# Mutations in an antibody Fv modelled against the copper chaperone CopZ

Target, CopZ from Desulfuribacillus: MDTNTIKVEGMSCGHCKMSIESALTSLEGVNSAVVNLSNKTVEITFNKNVVNLDKIKEVVEDQGFDVYL

Starting Fv (heavy chain HC and light chain LC, each numbered sequentially): VH: QVQLVQSGAEVKKPGASVKVSCKVSGYTFTDLIIHWVRQAPGKGLEWMGGFAPGYGYAIYAQKFQGRVTMTEDTSTDTAYMELSSLRSEDTAVYYCATVDLASPKDYGLDPWGQGTLVTVSS VL: QSVVTQPPSVSAAPGQKVTISCSGSSSNIELFGVSWYQQLPGTAPKLLIYDNSKRPSGIPDRFSGSKSGTSATLGITGLQTGDEADYYCGTDGVDTEVVVFGGGTKLTVL

This is the structural model for those sequences.
């Protein structure tokens, strides 16, 4: 299990937290996702043999947010 | 148009549990976040938690952590809120309310269910 | 005590203007959009304002909202007796406080 923190812009509401956390935790290989709205970050714990950061970025961007790896 | 129809009023004894339902119609259930908000008689609005349909993801207010469970039945587009270990101060009207993820960034709770009165008395 | 505060009551005569304040912090109102809700006696809350100043369809433009720093304001002009209600501000919070409500303001139209 790997844990990475990614920077995400455009998270302007608490519903953004729920949207991102829900989408990421539904993704195969993601163990947990925790949004920090104050820091504009997402901390993700995932199995690198199943999913990678590029896929995680794609899922977050599909929710309408800008990801900086 | 989205409509939220809640289950009817309940009377419970202290120590019991209550499960309130909120049926959604007129929208795609998995495009919504369902919030639960309660209001004790003569008091203000109190957020209890929010729930994202599809995978059953919930975030609970710290005050209710350990006593509240939010669930769904996607076959009937129904959200549920269960509150356990009821006390007299849990007497309140319980509302469900939504946020539409199709405009995910910046809008408040709209619409609201009609409310469900839960009375806890011995 | 709510972490977002409102005056407990305000009053004004029919036809006049009233403002209702909503005071928060850098961890809520300053960071996130503010919404306002009207609750008529015996009814569910109704969304009046979202994203600080936007009105949903069907809300007349005599309801207005604004935000500056850690404070938000609901303005109501041309007061009508039907505007007597409780008014709540709401915003987002951090961590497990996804939605934070103000304590509510009772508006009396005299």
């Amino acid at each position: 299990m790997d844990t990475n923190t990614i920077k995400v812009e455009g998270m302007s509401c608490g519903h953004c937290k729920m949207s991102i956390e829900s989408a990421l935790t539904s993704l195969e290989g993601v163990n947990s996702a925790v949004v920090n709205l104050s820091n504009k970050t997402v901390e993700i714990t995932f199995n690198k043999n199943v999913v990678n950061l590029d896929k995680i970025k794609e899922v977050v961007e599909d929710q309408g947010f800008d990801v900086y790896l | 148009q989205v409509q939220l129809v809640q289950s009817g009023a309940e009377v419970k004894k202290p120590g019991a549990s209550v499960k309130v339902s909120c049926k959604v119609s007129g929208y795609t259930f998995t495009d919504l976040i369902i919030h639960w908000v309660r209001q004790a008689p003569g008091k203000g609005l109190e957020w209890m938690g929010g729930f994202a349909p599809g995978y059953g993801y919930a975030i609970y207010a710290q005050k209710f952590q350990g006593r509240v469970t939010m669930t769904e039945d996607t076959s009937t587009d129904t959200a549920y809120m269960e509150l356990s270990s009821l006390r007299s101060e849990d007497t309140a009207v319980y509302y469900c309310a939504t946020v539409d993820l199709a405009s995910p960034k910046d809008y408040g709770l709209d619409p609201w269910g009609q409310g469900t009165l839960v009375t806890v008395s011995s | 005590q709510s972490v977002v505060t409102q005056p407990p009551s305000v009053s004004a005569a029919p036809g006049q203007k009233v403002t209702i304040s909503c005071s928060g912090s850098s961890s809520n109102i300053e960071l996130f959009g503010v919404s306002w809700y009207q609750q008529l006696p015996g009814t569910a809350p109704k969304l009046l304002i979202y994203d600080n100043s936007k009105r949903p369809s069907g809300i007349p433009d005599r309801f207005s909202g604004s935000k500056s720093g850690t404070s938000a304001t609901l303005g109501i002009t041309g007061l009508q007796t039907g505007d007597e209600a409780d008014y709540y501000c709401g915003t987002d919070g951090v961590d497990t406080e996804v939605v934070v409500f103000g304590g509510g303001t009772k508006l009396t139209v005299l």

All structures and outcomes were computed, and none was confirmed by experiment.

Step 1. In CDR-H2, HC Gly50, which grazed target Met18, was mutated to Asp. HC Tyr57, which hydrogen-bonded to target Glu21 and lay against Glu21, Ser22 and Thr25, became Arg. Relative to the baseline, here the starting design, predicted binding was worse. No reliable pose emerged, so the pair was dropped without either mutation being singled out.

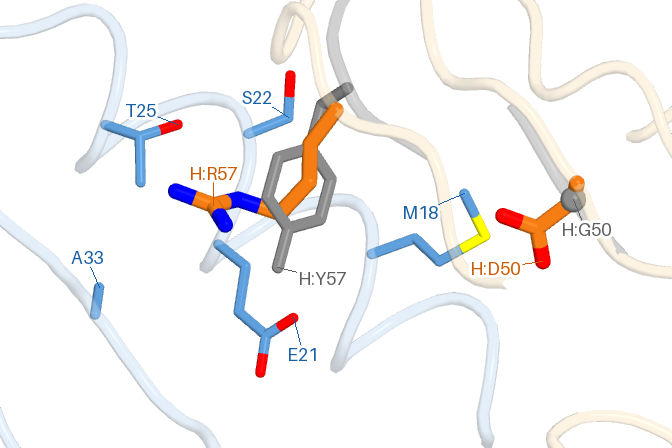
HC Tyr57 to Arg and Gly50 to Asp overlaid on the earlier pose, with old side chains gray, new ones orange and target residues, including Met18, Glu21 and Ser22, blue. Throughout, dashed lines are the polar contacts of just the one model drawn; the text goes by what most predictions agree on, which may be fewer bonds.

Step 2. HC Leu109, without a stable contact, became Phe, and LC Phe32, resting on target Ser12 and Cys13, became Val. Introducing these left predicted binding steady, and the baseline stood. LC Val32 kept only Ser12, and HC Phe109 brushed target His15. HC Leu101 gained target Ser19 while HC Ile33 lost His15, so the changes may have cancelled.

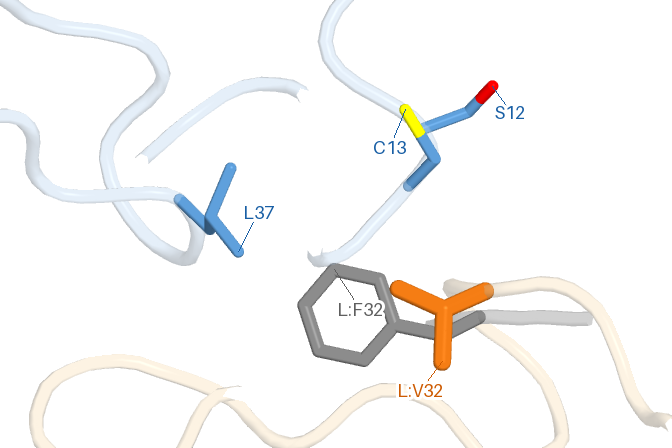
LC Phe32 to Val, with target Ser12, Cys13 and Leu37.

Step 3. CDR-H3 received HC Ala102 to Lys, Ser103 to Pro and Tyr107 to Asp. Only the tyrosine had touched the target, lightly, at His15. The variant showed stronger predicted binding and became the baseline. The new residues made little contact, HC Lys102 just reaching target Gln63, but HC Leu101 now met target Ser19 and HC Pro104 met target Cys16 and Phe65. The three mutations may together have favored a better-fitting loop shape.

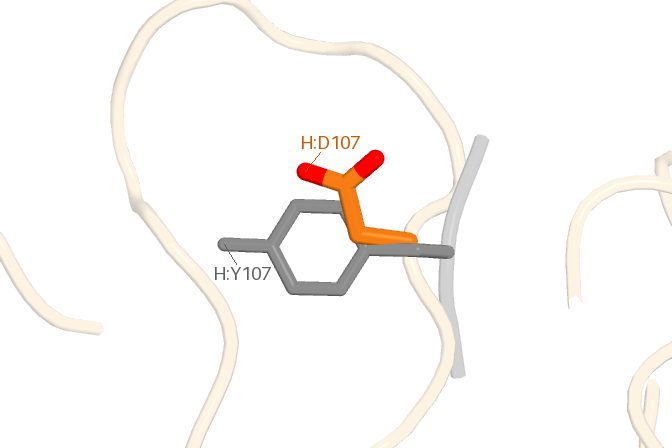
HC Tyr107 to Asp, with no target residue near enough to draw.

Step 4. HC Phe51 to Leu, HC Tyr57 to Phe and LC Phe32 to Leu were combined. The old residues had, respectively, grazed target Met18, engaged Glu21 and Ser22, and covered Ser12, Cys13 and Leu37. The modelled hold on the target was essentially unchanged, and the baseline was kept. HC Leu51 still grazed Met18, and LC Leu32 retained only Leu37. HC Phe57 lay against Glu21, Ser22 and Thr25 without the hydrogen bond, suggesting that the ring mattered more than its hydroxyl.

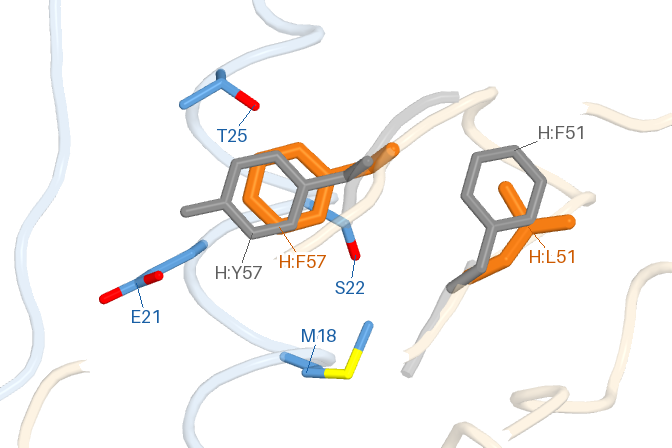
HC Tyr57 to Phe and Phe51 to Leu, with target Met18, Glu21, Ser22 and Thr25.

Step 5. HC Pro104, seated on target Cys16 and Phe65, became Trp. LC Asp92, which contacted target Cys13 and Gly14 and hydrogen-bonded to the Gly14 backbone, became Leu. The pair was predicted to bind worse than the baseline and was discarded. HC Trp104 found no stable contact, and LC Leu92 touched Gly14 but had no polar group for the bond. LC Phe32 also lost target Ser12. A new backbone hydrogen bond from HC Asp107 to target His15 apparently did not compensate.

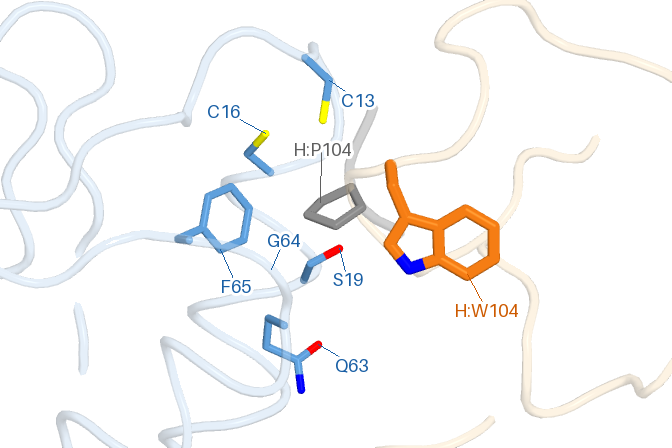
HC Pro104 to Trp, with target residues including Cys16 and Phe65.

Step 6. HC Phe51 to Leu, beside target Met18, was joined by HC Tyr55 to Arg and HC Tyr57 to His. The first tyrosine had covered target Ser22, Ala23 and Ser26, and the second Glu21 and Ser22. Introducing the three gave looser predicted binding, and they were not retained. No dependable pose remained. Since HC Leu51 had been tolerated in step 4, replacing two broad rings on the target helix was the likelier cause.

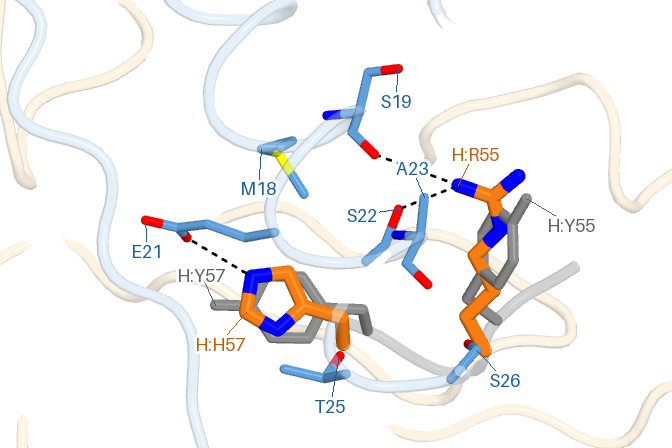
HC Tyr55 to Arg and Tyr57 to His, with target residues including Glu21, Ser22, Ala23 and Ser26.

Step 7. HC Gly50, at the edge of target Met18, became Trp, and HC Tyr55, on target Ser22, Ala23 and Ser26, became Asn. The variant showed far weaker predicted binding than the baseline and was rejected. Its pose was uncertain. Trp may have been too bulky for a glycine site, or Asn too small to cover the helix.

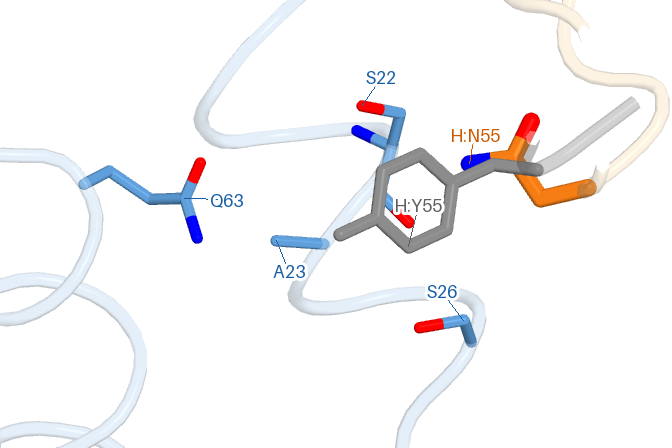
HC Tyr55 to Asn overlaid on the earlier pose, with target Ser22, Ala23, Ser26 and Gln63.

Step 8. The mutations were HC Tyr57 to Trp, HC Pro104 to Leu and LC Gly93 to Tyr. The tyrosine had engaged target Glu21 and Ser22, the proline Cys16 and Phe65, and the glycine, faintly, Gly14 and Leu37. The modelled hold loosened sharply, and the baseline stayed. All three side chains grew, so crowding was plausible, but there was no trustworthy pose to confirm it.

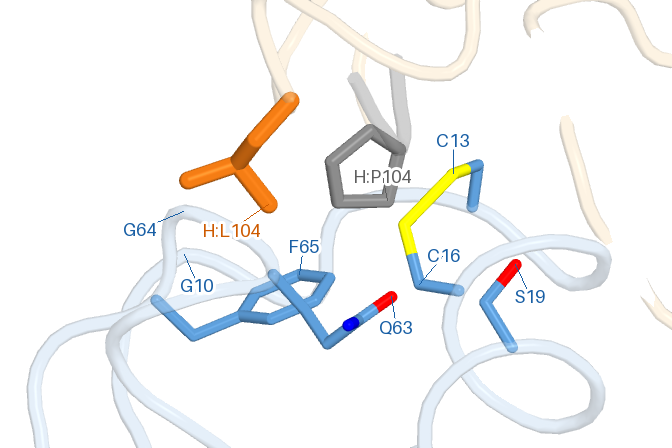
HC Pro104 to Leu, with target residues including Cys16 and Phe65.

Step 9. HC Ala52, barely reaching target Met18 and Ser22, became Val, and LC Val98, against target Gly14, became Ile. Predicted binding was better than the baseline's, and both were carried forward. HC Val52 now packed against Met18 and Ser22, while LC Ile98 spanned Gly14, Lys17 and Met18. These modest nonpolar extensions probably filled space around the methionine, although their separate shares were unresolved.

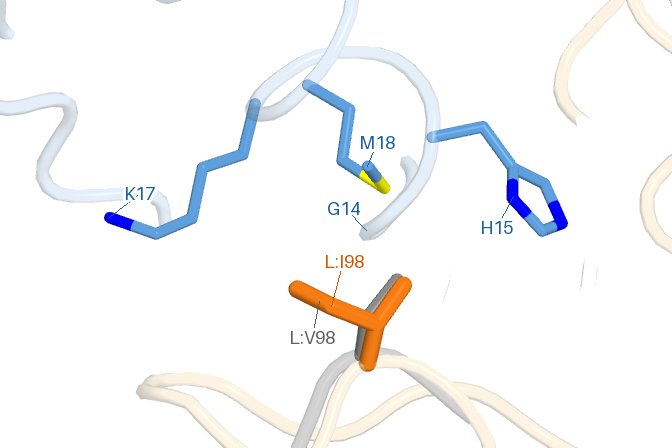
LC Val98 to Ile, with target Gly14, His15, Lys17 and Met18.

Step 10. HC Tyr57, on target Glu21 and Ser22, became Asn. LC Gly93, grazing target Gly14 and Leu37, became Ser, and LC Asp95, grazing target Lys17, became Arg. Introducing them gave much looser predicted binding, and none was kept. The complex could not be placed reliably. Loss of the ring, or a positive charge brought near Lys17, could have contributed.

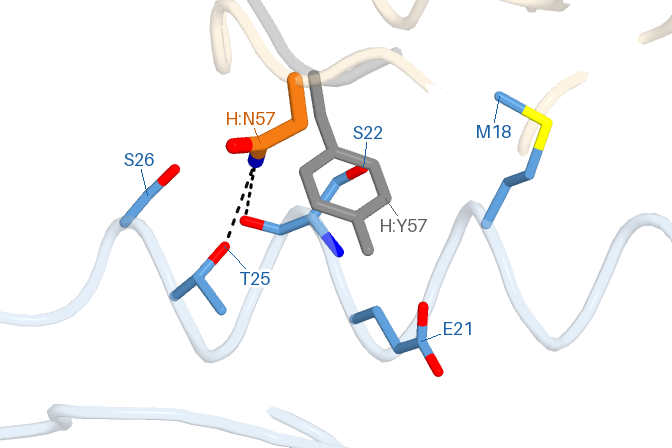
HC Tyr57 to Asn, with target residues including Glu21 and Ser22.

Step 11. HC Val52, against target Met18 and Ser22, became His, and HC Leu109, in faint contact with target His15, became Arg. The variant showed far weaker predicted binding and was set aside. HC His52 kept only Ser22, and HC Arg109 had no stable partner. HC Tyr57 gained target Thr25, but HC His35 lost its packing on His15 and HC Leu101 its packing on target Ser19. The larger, polar residues seemed to have unsettled the center of the interface.

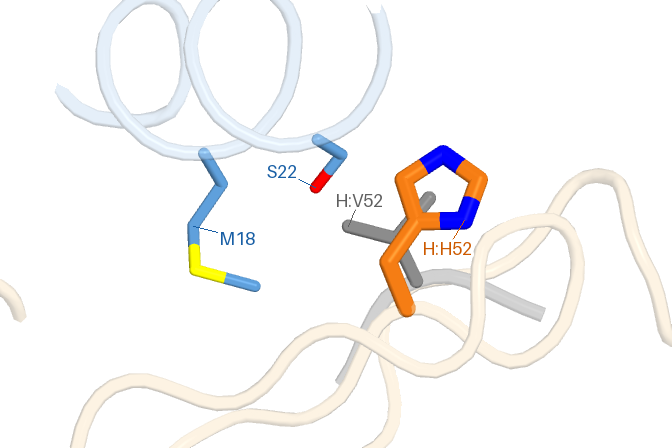
HC Val52 to His, with target Met18 and Ser22.

Step 12. HC Gly50 to Arg and HC Asp106 to Ala replaced residues that had lightly touched target Met18 and His15, respectively. The modelled hold loosened greatly, leaving the baseline in place. As with Asp and Trp at HC position 50, no credible pose was found. This suggested little room for a side chain there, though none of the three was tested alone.

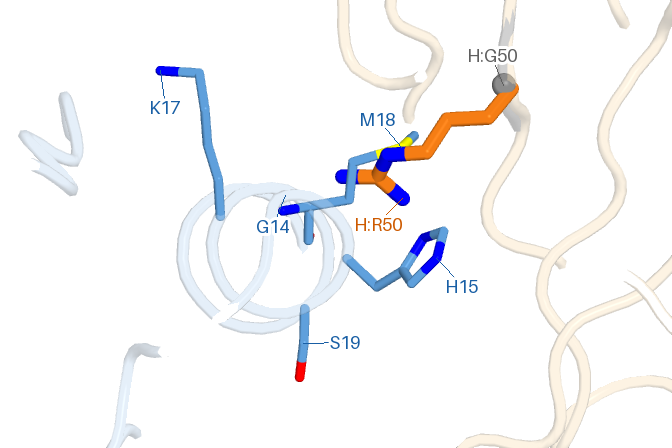
HC Gly50 to Arg overlaid on the earlier pose, with target residues including His15 and Met18.

Step 13. In CDR-L3, LC Val94, skimming target Leu37 and Ser38, became Leu, and LC Thr96, without a stable contact, became Asn. The pair was predicted to bind better and formed the new baseline. LC Leu94 only brushed Ser38, and LC Asn96 only brushed target Lys17. These light contacts did not explain the gain.

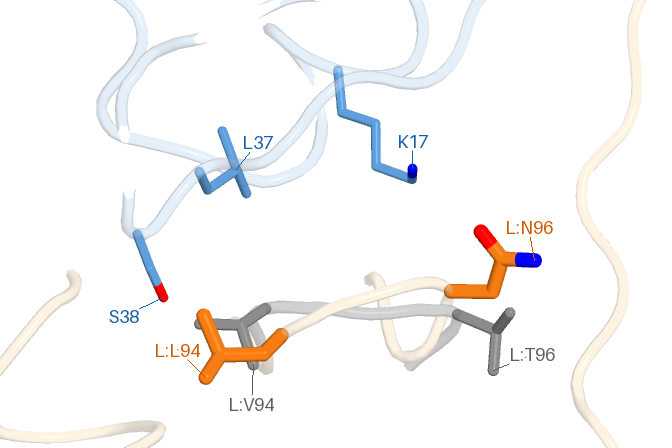
LC Val94 to Leu and Thr96 to Asn, with target Lys17, Leu37 and Ser38.

Step 14. HC Pro103, by now resting on target Gly64 and Phe65, became Leu. LC Asp92, touching target Cys13 and bonded to the Gly14 backbone, became Asn. Introducing both gave looser predicted binding, and they were dropped. LC Asn92 preserved the hydrogen bond, whereas HC Leu103 made no stable contact. Neighboring HC Lys102 lost its hydrogen bond to the target Asp62 backbone and its contact with Gln63. The proline had perhaps braced this loop, although the charge lost at LC position 92 could also have mattered.

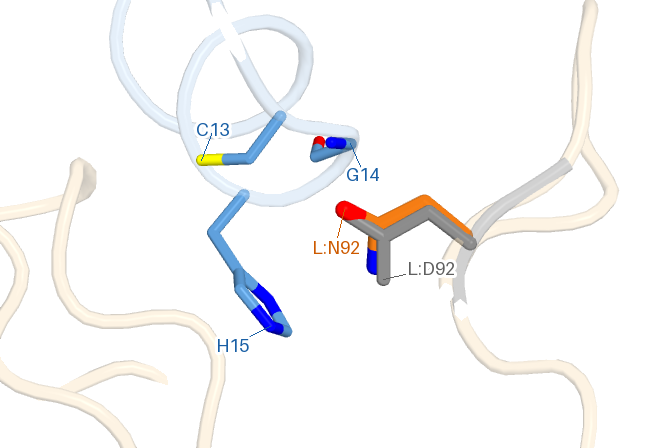
LC Asp92 to Asn, with target Cys13, Gly14 and His15.

Step 15. HC Leu101, against target Ser19, became Ala, and LC Ile98, across target Gly14, Lys17 and Met18, reverted to Val. The variant showed weaker predicted binding than the baseline and was not adopted. HC Ala101 traded packing for a backbone hydrogen bond to Ser19, LC Val98 no longer reached Lys17, and HC Lys102 again lost target Asp62 and Gln63. The shorter side chains probably left the interface less well filled.

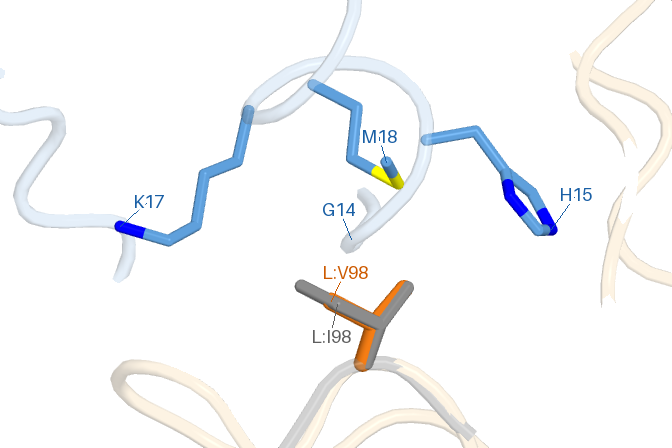
LC Ile98 to Val, with target Gly14, His15, Lys17 and Met18.

Step 16. HC Tyr57 to His, HC Ile59 to Glu and LC Asp95 to Asn were combined. The tyrosine had engaged target Glu21 and Ser22, the isoleucine had packed on Lys17 and Met18, and the aspartate had grazed Lys17. The modelled hold loosened markedly, and the baseline was retained. HC His57 kept only Ser22, and LC Asn95 made no stable contact. HC Glu59 kept Met18 but lost Lys17 and sat near Glu21, where like charges probably repelled.

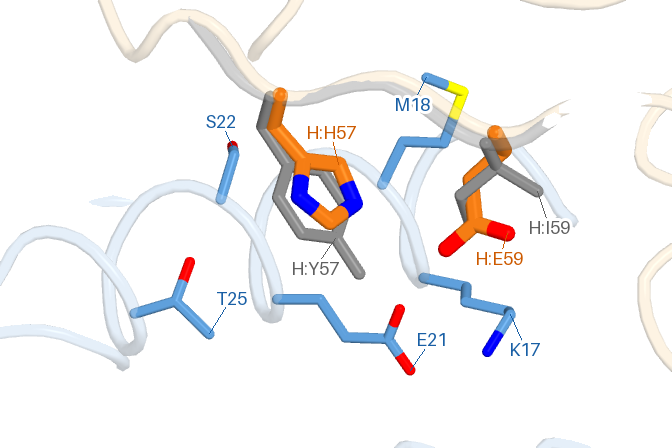
HC Tyr57 to His and Ile59 to Glu, with target residues including Lys17, Met18, Glu21 and Ser22.

The best design came from step 13 and carried HC Val52, Lys102, Pro103 and Asp107 with LC Leu94, Asn96 and Ile98. It was predicted to bind far better than the start, with moderate confidence in the modelled interface.

Final Fv: VH: QVQLVQSGAEVKKPGASVKVSCKVSGYTFTDLIIHWVRQAPGKGLEWMGGFVPGYGYAIYAQKFQGRVTMTEDTSTDTAYMELSSLRSEDTAVYYCATVDLKPPKDDGLDPWGQGTLVTVSS VL: QSVVTQPPSVSAAPGQKVTISCSGSSSNIELFGVSWYQQLPGTAPKLLIYDNSKRPSGIPDRFSGSKSGTSATLGITGLQTGDEADYYCGTDGLDNEIVVFGGGTKLTVL

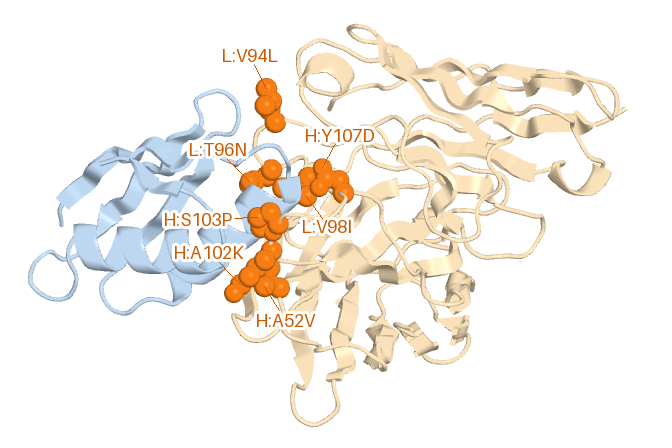
The final complex, with CopZ pale blue, the Fv pale orange and side chains differing from the start as orange spheres.

Overall, the predictions favored close nonpolar packing along the target helix from Gly14 to Ser26. Medium aliphatic side chains suited its center: HC Ile33, Val52 and Ile59 and LC Ile98 surrounded target Met18, while HC Val99 met His15 and HC Leu101 met Ser19. Further along, target Glu21 to Ser26 was best covered by HC Tyr55 and Tyr57, with Phe tolerated at position 57.

At the flanks, the predictions favored a polar residue, LC Asp92, bonding to the target Gly14 backbone, and HC Lys102 and Pro103 against target Asp62 to Phe65, with HC Pro104 retained. LC Phe32, on target Ser12, Cys13 and Leu37, tolerated smaller nonpolar replacements. Although inferred from combined mutations, the changes to avoid were a side chain at HC position 50, a bulky polar residue at HC 52, an acid at HC 59 near target Glu21, and loss of the CDR-H2 benzene rings or these CDR-H3 prolines.